User: The target is UPF0235 protein CMH61_00180, from the DPANN group: MSINLSKYITNSTLKVRVVPNSSRTELVEENNQLKLYLKSVPEKGKANRELVRYFRRCLKLSVEIISGKTSRNKVLRIL

The starting antibody Fv is: VH: EVQLVESGGGLVKPGGSLRLSCAASGYTISDYQTHWVRQAPGKGLEWIGYINLEYNVTHYNEKFKTRFTISVDKAKNSAYLQMNSLRAEDTAVYYCTRAADKHNSFDYWGQGTLVTVSS VL: DIQMTQSPSSLSASVGDRVTITCRASEDILKELAWYQQKPGKVPKLLIYDASKLQTGVPSRFSGTGSGTDYTLTISSLQPEDVATYFCQQNFVVPYTFGQGTKLEIK

In silico complex, binder last:
């Protein structure tokens, strides 16, 4: 893992911007902001579940979306 | 070789406390999530909670949240389960296990330690 | 919390039989499912991870399949040493939850 997620964690939460319909799933750091590219279409139920799976599988971090379930700008609680 | 060894089980009266230890060898415990799982005699498996030192996170099944605490001592390469306000229903074999590096399933389990809560 | 329901609770089969055990999640777990084997008096052992991937050292007669909410463990040709209780487990979201187990015996 090349990104230091700890610098984005405040009060056991972190913010991420989701970009759906990407050619691949990838978390990047741009302008001191986390951006998550997802392959899924922007059907909110599927993209949100893919996000949760990505954090758990690729970053070993359990999260839940506490804000922005229908928005590309999401706030995640770390579990 | 990767190994987990639990200890600290025994007989305790209701309302009592007990601390279980999980000694890891063959790997650095802080590099992996450590999970605790229990199995009542003749029953199924129940997840208790875990610790992830990479993000300084612990999380518990809500059933145990106020009574059980998970911690790690890096110097001893060991994890602990502190159990307070024990009840008869807490009688079980307690396992420590780890989530694998390449997937999130539990690839190594300790031998278990029996906790009996009885008057 | 995601409930995991196994079927059947127990079964008996003959050596050489094809055995299937099913596991249903109360919601889509995106293949974040493991199968464990627990032989009598022993600790659980990982068989299958990510619904279908075989753990190192597990015999190829074991396989897993499924997606969404419905998952299956298959033993293609039952052997005497396969007497055990089998558990499925979702590891999609905490709290992680196990099925209640399937006890497999030889006729």
């Amino acid at each position: 893992m090349s990104i230091n997620l700890s610098k984005y964690i405040t009060n056991s939460t972190l913010k991420v911007r989701v970009v759906p319909n990407s050619s691949r799933t990838e978390l990047v750091e741009e302008n001191n902001q986390l951006k998550l590219y997802l392959k899924s279409v922007p059907e909110k139920g599927k993209a949100n579940r893919e996000l949760v799976r990505y954090f758990r599988r690729c970053l070993k971090l359990s999260v839940e979306i506490i804000s922005g379930k229908t928005s590309r700008n999401k706030v995640l609680r770390i579990l | 070789e990767v190994q987990l060894v639990e200890s600290g089980g025994g007989l305790v009266k209701p309302g009592g406390s007990l601390r279980l230890s999980c000694a890891a060898s063959g790997y650095t415990i802080s590099d992996y999530q450590t999970h605790w799982v229990r199995q009542a005699p003749g029953k199924g498996l129940e997840w208790i909670g875990y610790i992830n030192l990479e993000y300084n996170v612990t999380h518990y099944n809500e059933k145990f949240k106020t009574r059980f605490t998970i911690s790690v001592d890096k110097a001893k390469n060991s994890a602990y389960l502190q159990m307070n306000s024990l009840r008869a229903e807490d009688t079980a074999v307690y396992y420590c296990t780890r989530a694998a590096d390449k997937h999130n399933s539990f690839d190594y389990w300790g031998q278990g330690t029996l906790v009996t809560v009885s008057s | 919390d995601i409930q995991m329901t196994q079927s059947p609770s127990s079964l008996s089969a003959s050596v050489g039989d094809r055995v299937t055990i099913t596991c249903r999640a109360s919601e889509d777990i995106l293949k974040e499912l493991a199968w464990y084997q627990q032989k009598p008096g022993k600790v659980p052992k990982l068989l299958i991870y990510d619904a279908s991937k075989l753990q190192t050292g597990v015999p190829s007669r074991f396989s897993g399949t499924g997606s969404g909410t419905d998952y299956t463990l298959t033993i293609s040709s039952l052997q005497p040493e396969d007497v055990a209780t089998y558990f499925c487990q979702q590891n999609f979201v905490v709290p992680y939850t196990f099925g209640q187990g399937t006890k497999l015996e030889i006729k």

Where do they meet?

Reply: The site includes a basic helical stretch of the target, with Arg49, Arg53, Arg56 and Arg57, followed by a loop bearing Lys60. VL mainly faces the arginines, while VH meets Lys60 and the hydrophobic Leu5, Leu61, Ile78 and Leu79. Numbering is sequential along each chain. All structures and binding effects here come from computational prediction, not laboratory measurement. Each step is compared with the template, meaning the best design so far.

User: What does the swap VH Tyr50Arg do?

Reply: It is expected to hurt badly. In CDR-H2, Tyr50 rests against target Leu79 and hydrogen-bonds to its backbone. The variant has no reliable placement on the target, perhaps because a flexible, charged arginine is a poor substitute for a ring beside leucine.

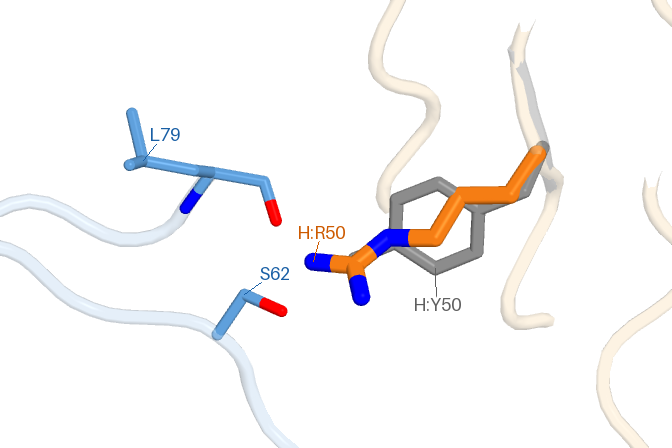
VH Tyr50Arg overlaid on the template's pose, with the old side chain gray, the new one orange, and target Ser62 and Leu79 blue. Dashes in these pictures mark polar contacts in a single prediction; the discussion ignores those that don't recur across predictions.

User: And VH Asp101Gln?

Reply: This should hurt a great deal. The CDR-H3 aspartate hydrogen-bonds to target Lys60 through its own backbone. Glutamine could do that too, yet the complex becomes uncertain, suggesting that negative charge near the lysine matters.

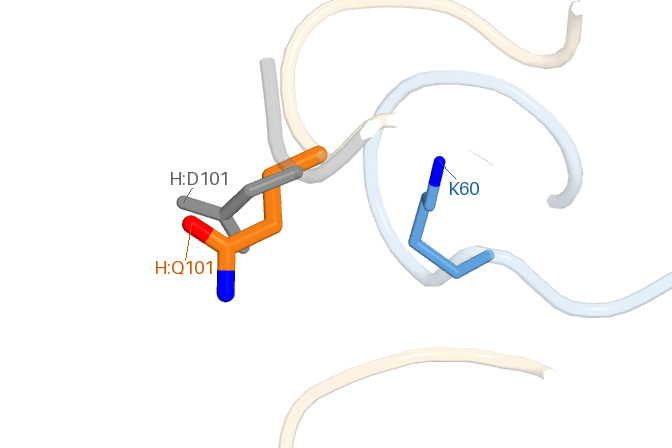
VH Asp101Gln beside target Lys60.

User: How about VL Glu32Gln?

Reply: Expect it to hurt severely. Glu32 in CDR-L1 lies against target Arg53 and forms salt bridges with Arg53, Arg56 and Arg57. Glutamine keeps the shape but drops the charge, which probably explains why no dependable pose emerges.

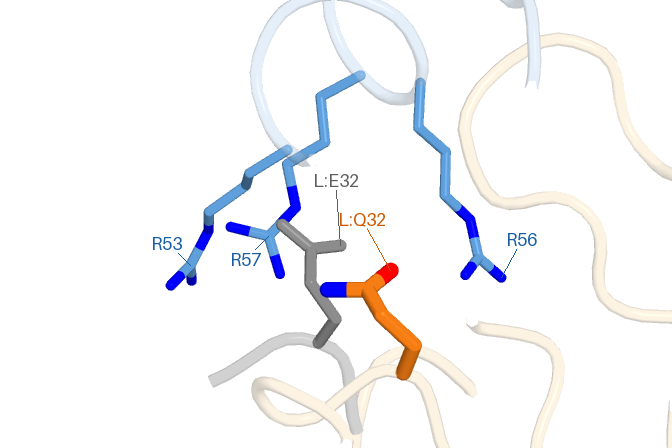
VL Glu32Gln with target Arg53, Arg56 and Arg57.

User: What happens with VL Asp50Glu?

Reply: It is predicted to hurt sharply. Asp50 in CDR-L2 sits against target Arg57 in a salt bridge. Glutamate preserves the charge, but the variant cannot be placed with confidence, so the extra methylene may spoil the spacing.

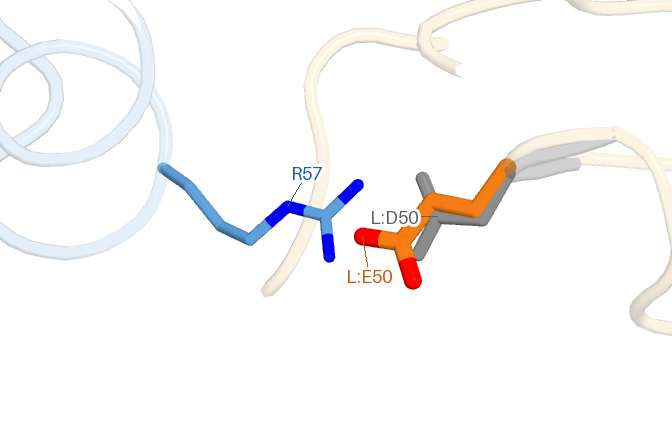
VL Asp50Glu overlaid on the template's pose near target Arg57.

User: And VL Phe92Trp?

Reply: That swap is expected to hurt greatly. Phe92 in CDR-L3 nestles against target Arg49, Val52 and Arg53, while its backbone hydrogen-bonds to Arg56. Tryptophan leaves the binding mode unresolved; its larger ring may not fit this helical surface.

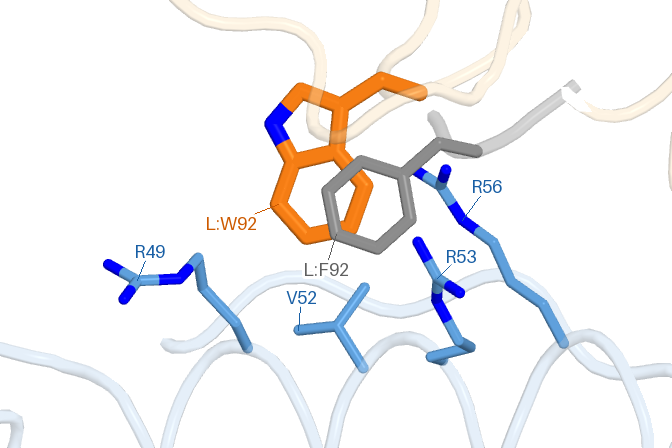
VL Phe92Trp with target Arg49, Val52, Arg53 and Arg56.

User: What about VH Tyr55Met with VH His59Ile?

Reply: Together they should hurt badly. In CDR-H2, Tyr55 touches target Leu5 and Leu61 and hydrogen-bonds to the Leu59 backbone, while VH His59 leans on target Leu79. No trustworthy complex results. Methionine lacks tyrosine's hydroxyl, but either swap could be responsible.

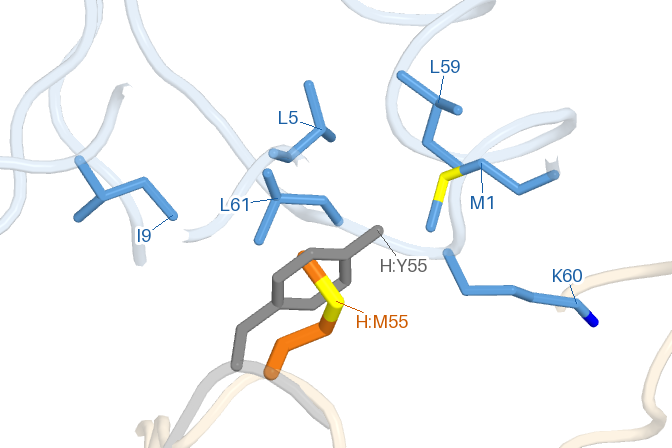
VH Tyr55Met overlaid on the template's pose, with target residues including Leu5, Leu59 and Leu61.

User: And VL Asn91Tyr with VL Val94Asn?

Reply: The prediction is that they hurt heavily. In CDR-L3, Asn91 lies against target Arg56 and hydrogen-bonds to it through backbone and side chain, while VL Val94 touches target Leu79. The variant's placement is uncertain. Crowding at the arginine or polarity beside the leucine could each contribute.

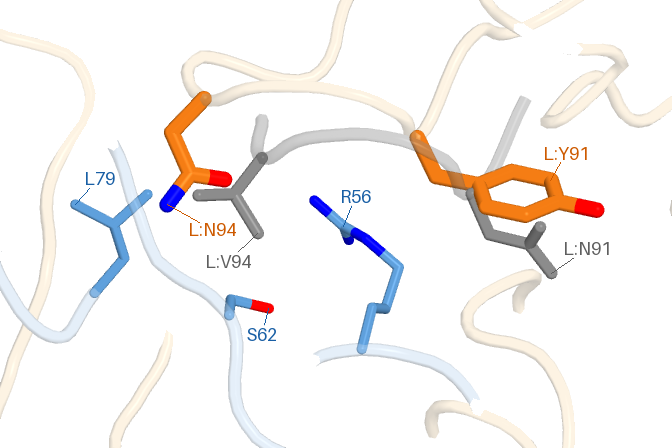
VL Asn91Tyr and Val94Asn with target Arg56, Ser62 and Leu79.

User: What do VH Gln33Glu and VL Leu30Arg do together?

Reply: They are expected to hurt a lot. Gln33 in CDR-H1 hydrogen-bonds to the backbone of target Lys60, and Leu30 in CDR-L1 lies along target Arg49 and Arg53. The pair yields no reliable pose. An arginine facing arginines may be repelled, though this step cannot separate the swaps.

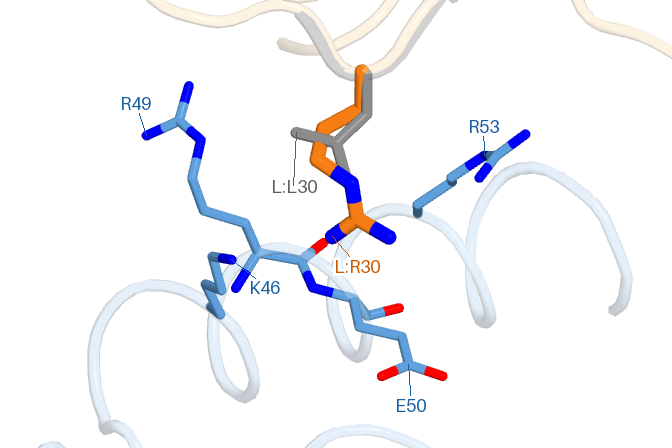
VL Leu30Arg overlaid on the template's pose near target Lys46, Arg49, Glu50 and Arg53.

User: How does VH Val57Leu fare?

Reply: It should hurt severely. Val57 in CDR-H2 fits against target Ile78 and Leu79. Leucine is also hydrophobic, but longer and differently branched, so the unsettled complex may reflect a mismatch in shape.

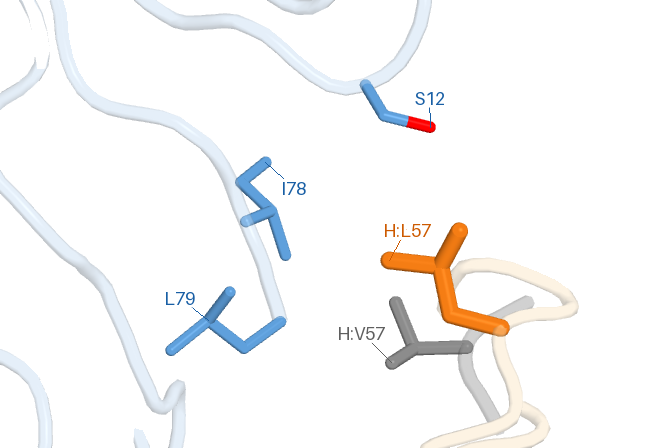
VH Val57Leu with target Ser12, Ile78 and Leu79.

User: And VH Glu54Asp?

Reply: Expect this to hurt greatly. Glu54 in CDR-H2 has no consistent contact with the target, and the aspartate variant cannot be placed reliably. The contacts do not explain the result.

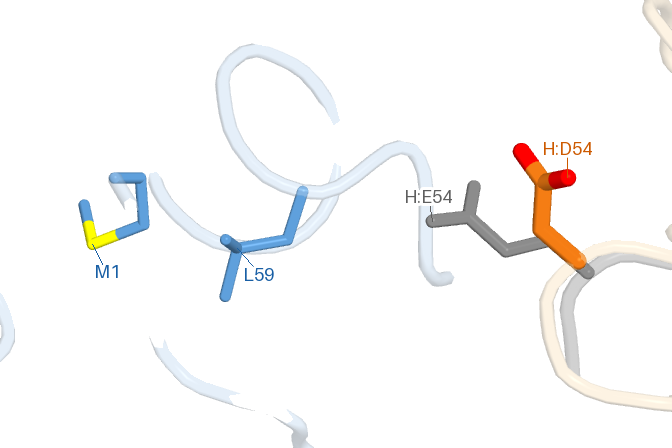
VH Glu54Asp with target Met1 and Leu59.

User: What about VL Asn91Tyr alone?

Reply: Even alone, it is predicted to hurt badly. Asparagine's close, hydrogen-bonded fit with target Arg56 gives way to an uncertain pose, plausibly because tyrosine is too bulky. This swap could account for the earlier paired result, leaving the effect of VL Val94Asn unknown.

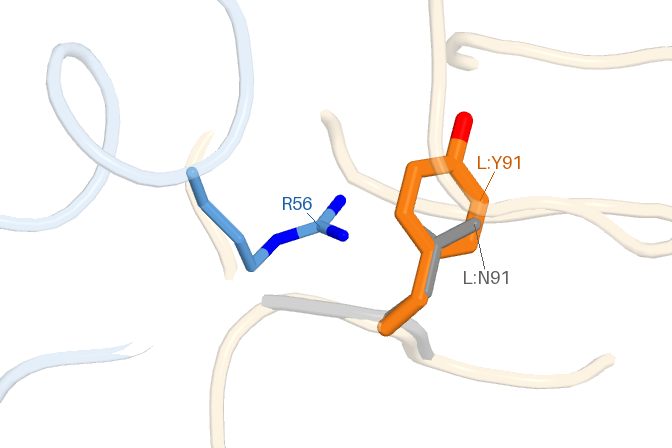
VL Asn91Tyr overlaid on the template's pose beside target Arg56.

User: And VH Glu54Lys with VL Asn91Asp?

Reply: This pair is expected to help, and both swaps enter the template. VL Asp91 keeps the packing and backbone hydrogen bond with target Arg56, while its side chain now forms a salt bridge there. VH Lys54 only grazes target Ser6, where glutamate had no regular partner.

Nearby, VL Tyr96 gains packing against target Arg56 and a hydrogen bond to Ser62. Arg56 loses its salt bridge with VL Glu32 and its bond to the VL Phe92 backbone. Adding negative charge without bulk beside the arginine is a plausible explanation, but neither swap is tested alone.

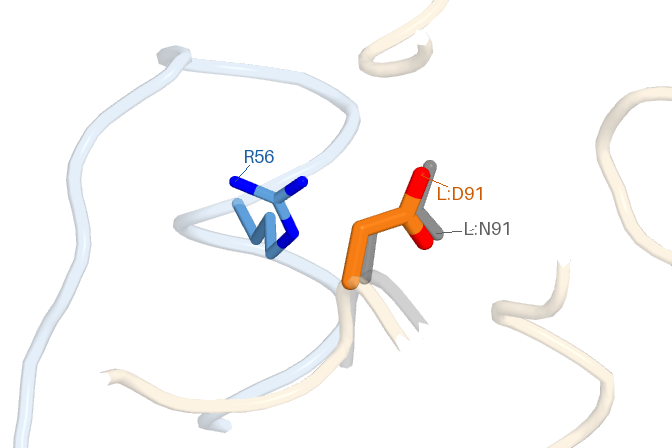
VL Asn91Asp beside target Arg56.

User: What about VH Ala100Tyr with VL Asp28Gln?

Reply: Against the new template, they should hurt heavily. The backbone of Ala100 in CDR-H3 hydrogen-bonds to target Lys60, and that of Asp28 in CDR-L1 to target Arg49. The variant has no convincing pose. Added bulk near the lysine or lost charge near the arginine might be responsible.

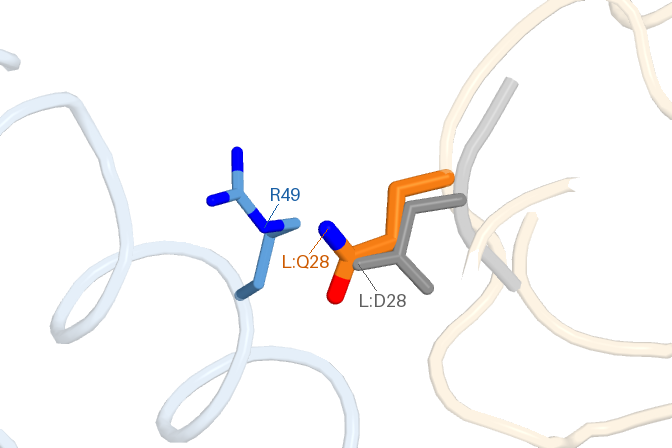
VL Asp28Gln beside target Arg49.

User: And VH Gln33Glu by itself?

Reply: It is expected to help and joins the template. Glutamine's hydrogen bond to the target Lys60 backbone is replaced by a salt bridge to Arg56. VH Tyr50 gains a hydrogen bond to target Ser62, although VH Asn104 loses its bond to the Arg56 backbone, and VL Glu32 and Asp50 no longer press against target Arg57.

The new charge pairing seems to outweigh those losses. That casts suspicion on VL Leu30Arg in the earlier pair, though the template has changed too.

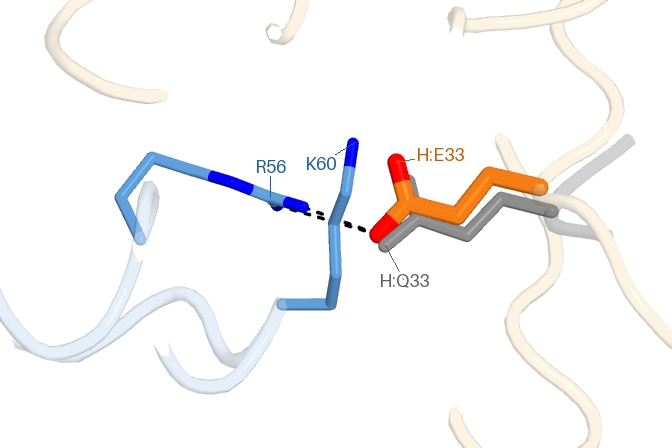
VH Gln33Glu with target Arg56 and Lys60.

User: What does VL Leu30Phe do?

Reply: It is predicted to hurt greatly, so leucine stays. Phenylalanine still lies along target Arg49 and Arg53, but leucine's backbone hydrogen bond to Arg53 disappears, as does the bond between VH Tyr50 and target Ser62. VH Tyr55 gains contact with target Leu59, and VL Glu32 regains packing against Arg57. The ring may shift the interface, trading hydrogen bonds for less useful packing.

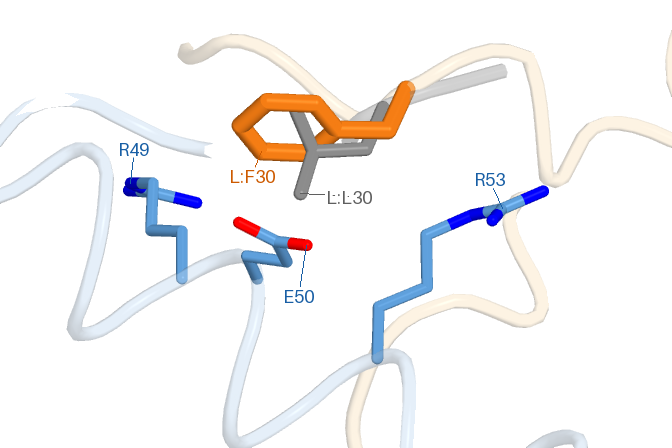
VL Leu30Phe with target Arg49, Glu50 and Arg53.

User: Which design is best overall?

Reply: The one carrying VH Gln33Glu, VH Glu54Lys and VL Asn91Asp. Together these are expected to help greatly relative to the start, and the modelled interface is confident.

Its sequence is: VH: EVQLVESGGGLVKPGGSLRLSCAASGYTISDYETHWVRQAPGKGLEWIGYINLKYNVTHYNEKFKTRFTISVDKAKNSAYLQMNSLRAEDTAVYYCTRAADKHNSFDYWGQGTLVTVSS VL: DIQMTQSPSSLSASVGDRVTITCRASEDILKELAWYQQKPGKVPKLLIYDASKLQTGVPSRFSGTGSGTDYTLTISSLQPEDVATYFCQQDFVVPYTFGQGTKLEIK

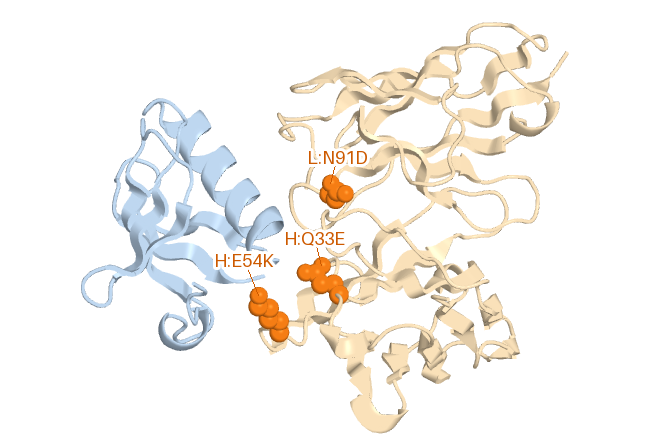
The whole final complex, with the target pale blue, the binder pale orange and the side chains changed from the start as orange spheres.

User: What does this target want from a binder?

Reply: The predictions favor well-placed acids facing its helical arginines: VH Glu33 for Arg56, VL Glu32 for Arg53 and Arg57, and the short VL Asp50 for Arg57. VL Asp91 and VH Lys54 are favored as a pair, though neither is among the final model's steady contacts.

Around those charges, they favor closely fitting side chains: VL Leu30 and Phe92 along the target helix, VH Tyr55 against target Leu5 and Leu61, and VH Tyr50, VH His59 and VL Val94 around target Leu79. VH Asn52, VH Asn104 and the CDR-H3 backbone supply hydrogen bonds to target Lys60.

They argue against neutralizing VL Glu32 or VH Asp101, putting arginine at VH 50, or adding bulk at VL 30, 91 or 92. Even conservative swaps at VL 50, VH 54 and VH 57 are expected to hurt, so length and shape deserve as much care as charge.